# Side-chain replacements in a nanobody against a Microbacterium HNH protein

A phenylalanine, preceded by two prolines, ends the chain of the target, an HNH endonuclease signature motif containing protein from Microbacterium. This tail, with nearby loops, strands and a stretch of helix, formed the site for a nanobody. Every structure and every effect on binding described here came from computer prediction, not from measurement.

Target sequence, possibly one domain of the protein: MLSPRNRGDSSATRRASMSSAIPAKVRRAVAERSGGQCERCFSAGPLELHHRKFRSRGGKHTVENLVALCGWGNHTGCHGKAHTDGDGGWSVHSWDNPRHIPVRDDAGRLWWLLPNATRQEVTEPPF

Starting nanobody: DVQLVESGGGLVQPGGSLRLSCAASESSLSRYVIAWYRQGPGEQRELVAVIFTGGSTYYADSVKGRFTISRDNAKNMVYLLMSNLRPEDTAVYYCNRMTPDPWGQGTQVTVSS

Computed backbone of the complex, before any changes:
Amino acid sequence: MLSPRNRGDSSATRRASMSSAIPAKVRRAVAERSGGQCERCFSAGPLELHHRKFRSRGGKHTVENLVALCGWGNHTGCHGKAHTDGDGGWSVHSWDNPRHIPVRDDAGRLWWLLPNATRQEVTEPPF
Amino acid sequence: DVQLVESGGGLVQPGGSLRLSCAASESSLSRYVIAWYRQGPGEQRELVAVIFTGGSTYYADSVKGRFTISRDNAKNMVYLLMSNLRPEDTAVYYCNRMTPDPWGQGTQVTVSS
């Protein structure tokens, strides 16, 4: 569910979530990182952006928090899986920093999602 | 400030097995992604295995099929079961919550005939 603006804790109506929209620059950066494929299963179908740390848990519009996933409306595909069983880094807890939680793709590779809008396979500690 | 304590290392012959343990005194490990890393002499630490909070796992190619990471939330422990050990598995092994916390002292594994 991508609205023009959507902040966590917003009590606003649907239209009033203006500041909560994912910035266009961030949307483009995530799309470029994904290469037009689901970042979990590599499907080339339509993709949606998913906040790994949910907005309700304090998740922000950052490239390390956002992933491009296949599926529709939080209910199908990898996007749906991230909402129902997001283990493997596809959903994270309110106390997690997405920068420190890698994602595990369906090919079994583990990736850091970095602030510079790239992904790096986890082979050494990033810190 | 949470310090993880590694244990269970030792000297073992090639083909042998060891089980390493990762413990925490003040923090519930069940809330964290836990990783095992290892560092050979003069080398950088390298990732060995990861276990996510829901039980999904990851293994480096060099250990896949031989090592098993697991957690026991009731005992607040994470384990690394190492089977069919090879000389190249010789290293100090560390566990980490995948945070910038200080590293523990690690536990030495030596595989030698």
């Amino acid at each position: 569910m991508l609205s023009p603006r959507n902040r966590g804790d917003s009590s606003a109506t649907r239209r009033a979530s203006m500041s909560s929209a994912i910035p266009a620059k961030v949307r483009r950066a995530v799309a470029e990182r994904s290469g037009g494929q689901c970042e979990r299963c590599f499907s080339a179908g339509p993709l949606e952006l998913h906040h790994r740390k949910f907005r309700s848990r304090g998740g922000k519009h950052t490239v390390e928090n956002l992933v491009a996933l296949c599926g529709w409306g939080n209910h199908t595909g990898c996007h749906g899986k991230a909402h129902t069983d997001g283990d493997g880094g596809w959903s994270v807890h309110s106390w997690d920093n997405p920068r420190h939680i890698p994602v595990r793709d369906d090919a079994g590779r583990l990736w850091w999602l970095l602030p510079n809008a790239t992904r790096q396979e986890v082979t050494e500690p990033p810190f | 400030d949470v310090q993880l304590v590694e244990s269970g290392g030792g000297l073992v012959q090639p083909g042998g097995s060891l089980r390493l343990s990762c413990a925490a005194s003040e923090s519930s490990l069940s809330r964290y992604v836990i990783a095992w890393y290892r560092q050979g002499p003069g080398e950088q630490r390298e990732l060995v295995a990861v276990i996510f909070t829901g039980g999904s796992t990851y293994y480096a190619d060099s250990v896949k099929g031989r090592f098993t990471i697991s957690r026991d939330n009731a005992k607040n422990m994470v384990y690394l079961l190492m089977s069919n050990l090879r000389p190249e598995d010789t290293a100090v092994y560390y566990c980490n919550r995948m945070t910038p916390d200080p590293w523990g002292q690690g536990t030495q594994v030596t595989v030698s005939s």

Residues are numbered sequentially along each chain, not by an antibody scheme. Target residues are labelled as such; all others belong to the nanobody.

In the starting model, CDR2 hydrogen-bonded to target D87 and R104 and lay against target G88 and L110. CDR3 met target H100, P102, W112 and F127, while R31 of CDR1 touched target W95. Framework residues Y37, R45 and W103 gathered around target P125, and L47 paired its backbone with that of target T123. Each step was built on, and compared with, the best design so far, called the reference.

## Step 1: G55N+S56D

With G55N+S56D, computed binding went up, and the variant became the reference. Both positions kept their backbone hydrogen bonds to target D87. D56 gave up serine's additional hydrogen bond but formed a salt bridge with target R104. That attraction may have outweighed the like charge of target D87 nearby, although neither replacement was tested alone.

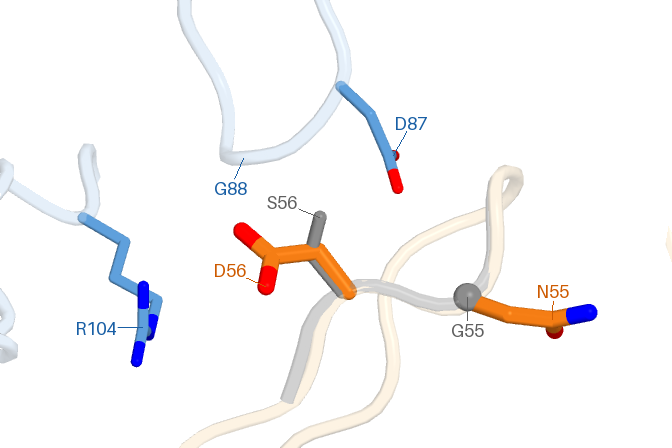
S56D and G55N beside target D87, G88 and R104, with old side chains gray, new ones orange and target residues blue. Only one of the repeated predictions is pictured each time, with dashes for its possible hydrogen bonds; a bond that most other predictions lack is treated as absent in the text.

## Step 2: Y32H+T57L

Y32H+T57L gave a better predicted binder, and both replacements were carried forward. H32 only grazed target W95, on which tyrosine had rested, and L57 preserved the backbone hydrogen bond to target R104. D56 settled against target G88, but these contacts did not clearly explain the gain.

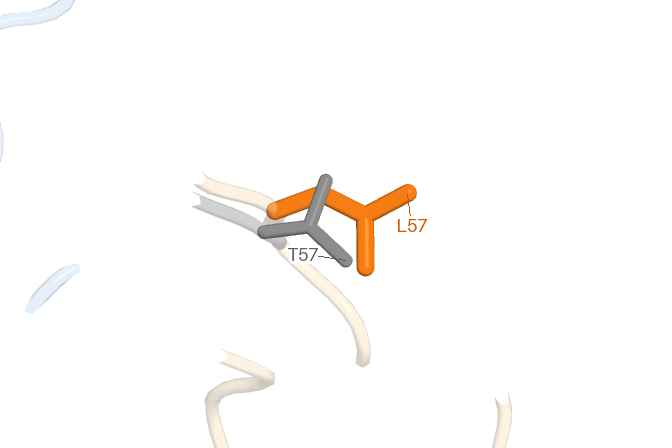
T57L, with no target residue near enough to be drawn.

## Step 3: F52W

The predicted effect of F52W was strongly negative. In CDR2, phenylalanine had nestled among target G88, G89, P102, R104 and L110. Tryptophan kept most of these partners and hydrogen-bonded to the backbone of target P102, but lost target G89. The larger ring probably fitted less well, despite its new bond.

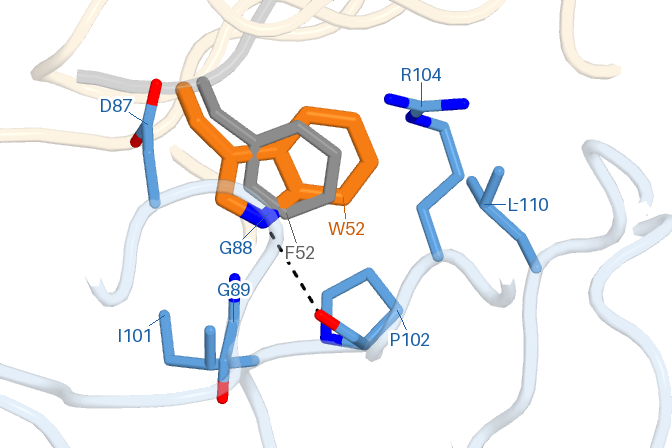
F52W among target G88, G89, P102, R104 and L110.

## Step 4: G54L+P100G

After G54L+P100G, computed binding fell sharply. L54 added packing against target D87, but glycine at 100 abandoned proline's contacts with target H100 and F127, and R45 left target P125. Losing the rigid proline ring may have loosened CDR3, though the leucine could also have contributed.

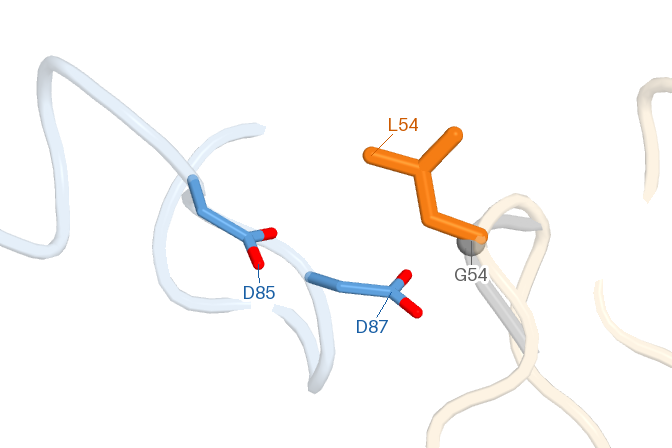
G54L near target D85 and D87.

## Step 5: G54V+N55S

G54V+N55S left predicted binding about the same, so the reference stood. V54 leaned on target D87, and S55 added a hydrogen bond to it. D56 gained a bond to the backbone of target G88 but stopped packing against target R104, so gains and losses may have cancelled.

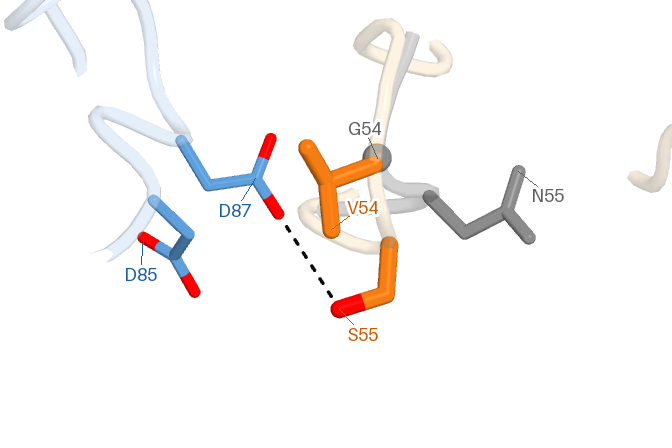
G54V and N55S near target D85 and D87.

## Step 6: M98R

M98R made a far poorer predicted binder. Methionine had lain against target P102 and W112, whereas the arginine variant could not be placed reliably on the target. A charged group was probably costly to bury between these largely nonpolar rings.

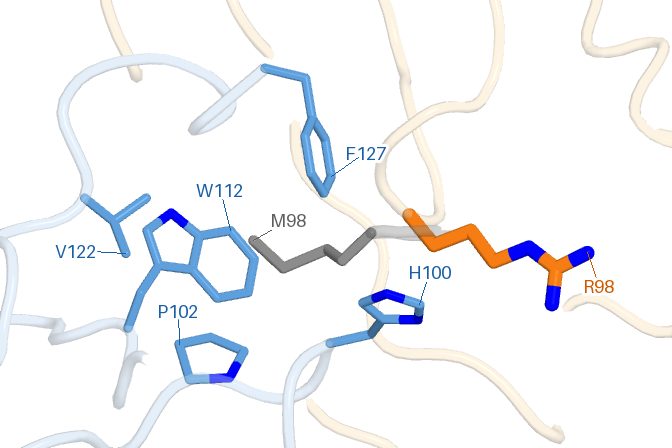
M98R with target H100, P102, W112, V122 and F127.

## Step 7: M98G

The M98G variant was predicted to bind worse. Glycine lost the packing on target P102 and W112 and merely brushed target H100 and F127. Y37 picked up target E124, while R45 lost target P125. Together with the arginine result, this suggested that position 98 needed nonpolar bulk.

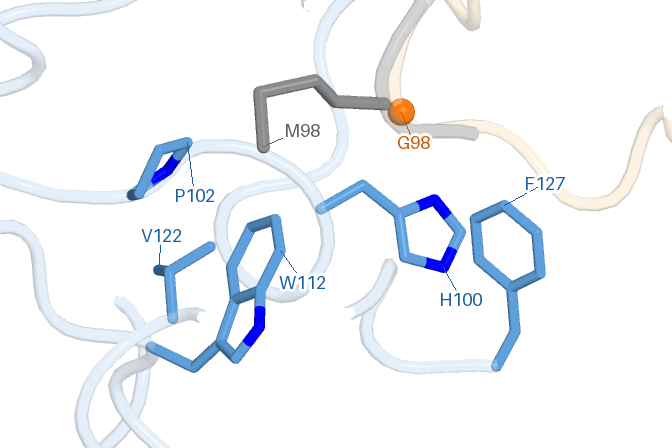
M98G with target H100, P102, W112 and F127.

## Step 8: F52S+G54T

Computed binding went down steeply with F52S+G54T. No dependable binding arrangement emerged. Serine could hardly cover the surface that F52 had occupied between target G88 and L110, a plausible cause, though threonine beside target D87 was not tested separately.

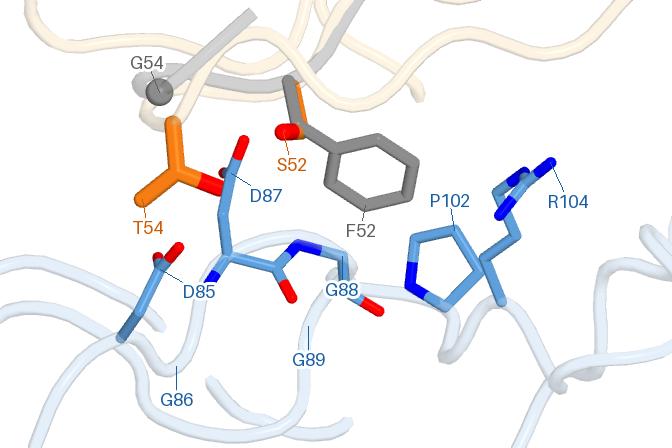
F52S and G54T, laid onto the earlier design's pose, with target D87, G88, P102 and R104.

## Step 9: V33I+Y58M

V33I+Y58M had a negative predicted effect. In CDR1, I33 kept valine's contact with target I101 and also reached target P102. M58 still touched target L110, and Y37 gained target E124. The contacts offered no clear explanation; perhaps flexible methionine covered the leucine less well than a flat ring.

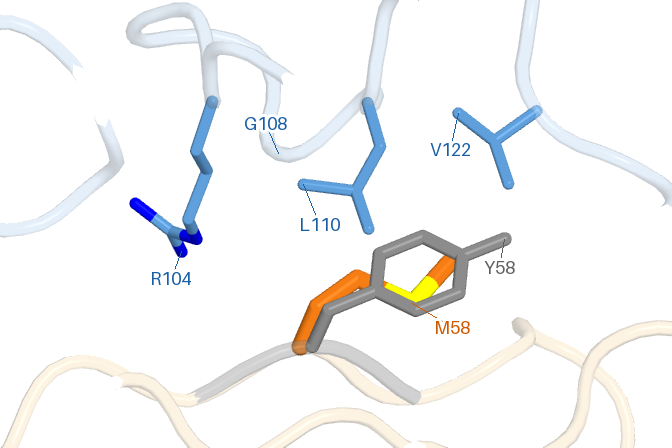
Y58M near target R104, G108, L110 and V122.

## Step 10: V50I+F52V

The nanobody carrying V50I+F52V was predicted to bind much worse. Both original residues had rested on target L110, and the variant had no trustworthy modelled position. Valine at 52 was still hydrophobic but perhaps too small to replace the ring; crowding by I50 was also possible.

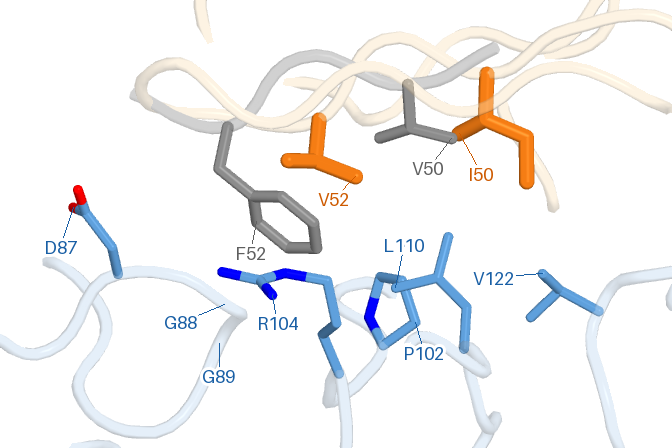
F52V and V50I with target G88, P102, R104, L110 and V122.

## Step 11: R31V+P100E

R31V+P100E produced a poorer predicted binder. V31 still touched target W95 but lacked the backbone hydrogen bond to it. E100 retained proline's partners, target H100 and F127, while R45 lost target P125. Either the missing bond or a more flexible, charged CDR3 could have been responsible.

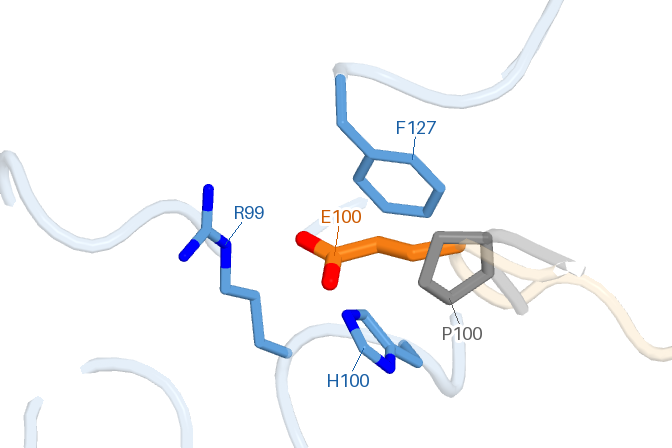
P100E beside target R99, H100 and F127.

## Step 12: R31L+T99S

The predicted effect of R31L+T99S was roughly neutral, and neither replacement was kept. Leucine preserved both the packing and the backbone hydrogen bond to target W95, suggesting that arginine's charge was dispensable. S99, like threonine before it, only skimmed the target around F127.

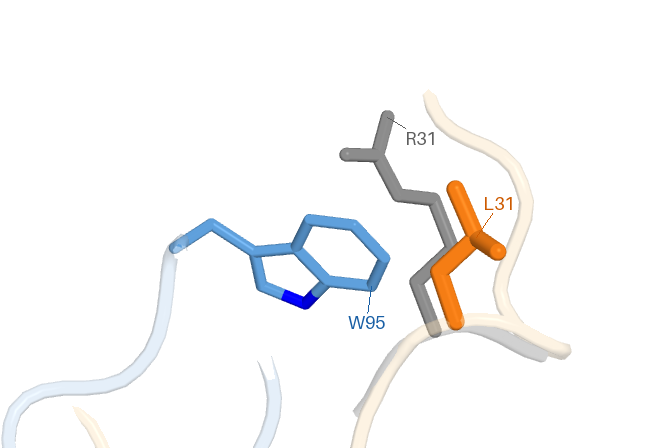
R31L beside target W95.

## Step 13: G54F+P100A

With G54F+P100A, computed binding dropped a long way. The variant's placement was too uncertain to assign contacts. As in step 4, a large residue beside target D87 arrived together with the loss of proline beside target F127, so their effects could not be separated.

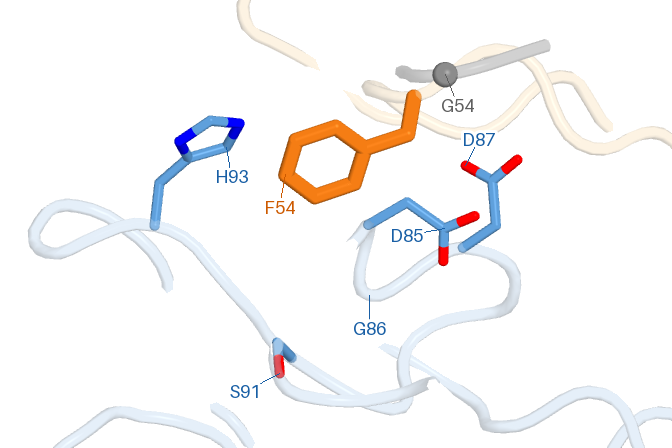
G54F near target D85, G86, D87, S91 and H93.

## Step 14: T53S

T53S was predicted to bind about as well as the reference and was not adopted. Serine lost threonine's hydrogen bond to target H93. H32 gained packing on target W95, while R31 lost its backbone bond there and D56 its packing on target R104. The bond to target H93 therefore seemed nonessential.

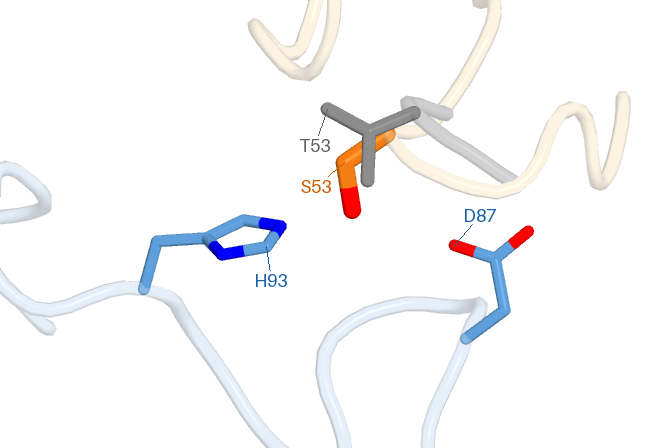
T53S near target D87 and H93.

## Step 15: P100V

Computed binding went down with P100V. Valine lost target H100 and made only glancing contact with target F127. This single replacement showed that another nonpolar residue of similar size was not enough; proline's ring shape or its restraint of the backbone probably mattered.

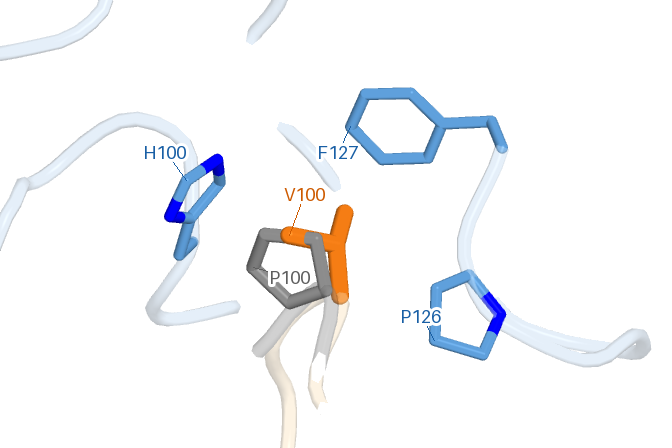
P100V with target H100, P126 and F127.

## Step 16: G54A+T99W

G54A+T99W was a better predicted binder and became the new reference. Where threonine had scarcely reached target F127, W99 spread across target R99, H100, W112, P126 and F127. P100 shifted from target H100 to target P126, and A54 added packing on target D87. The broad indole ring plausibly filled underused space, although alanine may have shared in the gain.

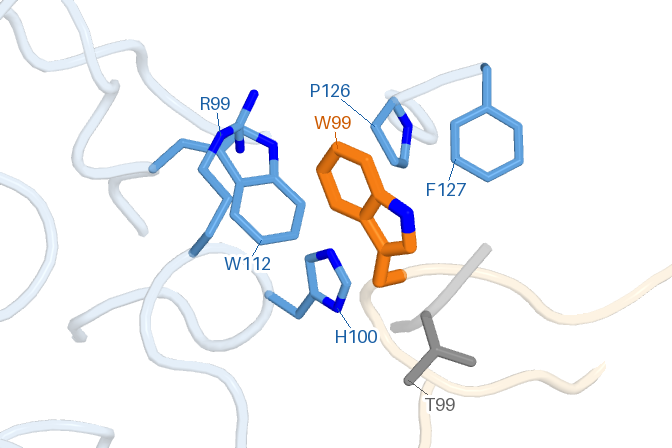
T99W among target R99, H100, W112, P126 and F127.

## Step 17: M98I

The predicted effect of M98I was positive, and it too was carried forward. Isoleucine touched the same partners as methionine, target P102 and W112, so the contacts alone did not explain the improvement. Its branched, less flexible side chain may have fitted more snugly or lost less freedom on binding.

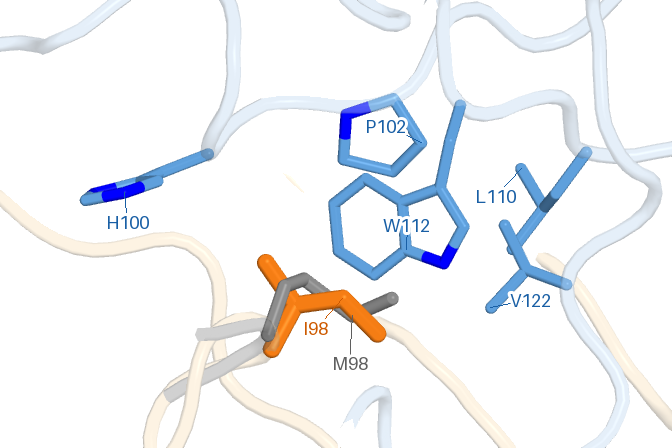
M98I with target P102, L110, W112 and V122.

## Step 18: F52W+A54G

F52W+A54G was predicted to bind far worse. Tryptophan again hydrogen-bonded to the backbone of target P102. G54 lost alanine's packing on target D87, D56 came close to that residue's like charge, and L47 stopped packing on target T123. Step 3 suggested that tryptophan could account for much of the decline.

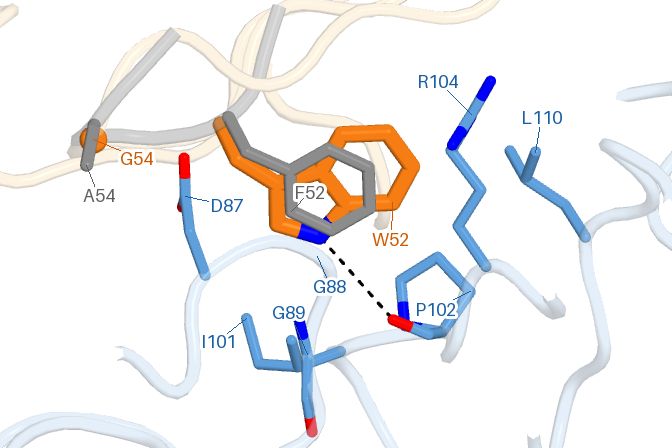
F52W and A54G with target D87, G88, P102, R104 and L110.

## Step 19: A54E+I98Y

A54E+I98Y yielded a much poorer predicted binder. No convincing complex was modelled. Glutamate would have brought negative charge toward target D87, and tyrosine a bulky ring with a polar tip to target P102 and W112. Either could have disrupted the fit.

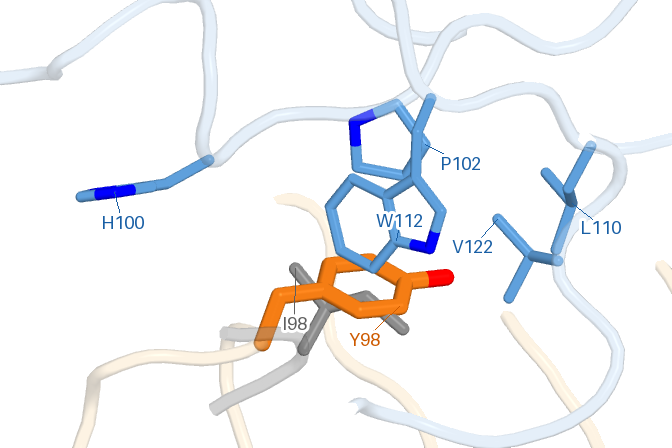
I98Y with target H100, P102, L110, W112 and V122.

## The resulting design

The best design was the reference from step 17, carrying Y32H+G54A+G55N+S56D+T57L+M98I+T99W. It was predicted to bind far better than the starting nanobody, with a confidently modelled interface.

Final nanobody: DVQLVESGGGLVQPGGSLRLSCAASESSLSRHVIAWYRQGPGEQRELVAVIFTANDLYYADSVKGRFTISRDNAKNMVYLLMSNLRPEDTAVYYCNRIWPDPWGQGTQVTVSS

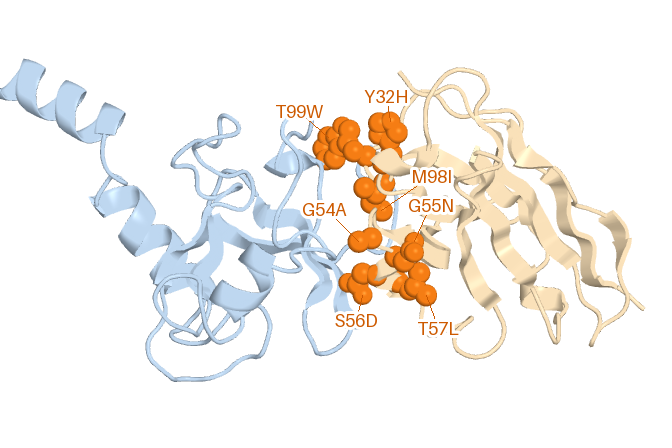
The final complex, with the target pale blue, the nanobody pale orange and side chains that differ from the start as orange spheres.

## What this target wants from a binder

In CDR2, the predictions favored phenylalanine at 52, against target G88, R104 and L110, with V50 and Y58 alongside. Backbone hydrogen bonds from positions 53 to 57 held target D87 and R104. The favored loop had a small alanine at 54 and an aspartate at 56 pairing with target R104, though each arrived with another replacement.

In CDR3, they favored isoleucine at 98 against target P102 and W112, tryptophan at 99 reaching the target's tail, and proline at 100 beside target F127. Framework contacts with target V122, T123 and P125 completed the interface, while position 31 accepted arginine or leucine against target W95.

The predictions argued against tryptophan at 52, arginine or glycine at 98, and replacing P100. Small residues at 52, bulky or acidic ones at 54 and tyrosine at 98 also fared badly, but only in pairs. Added contacts did not reliably raise predicted binding; matching side-chain size and shape to the surface appeared to matter more.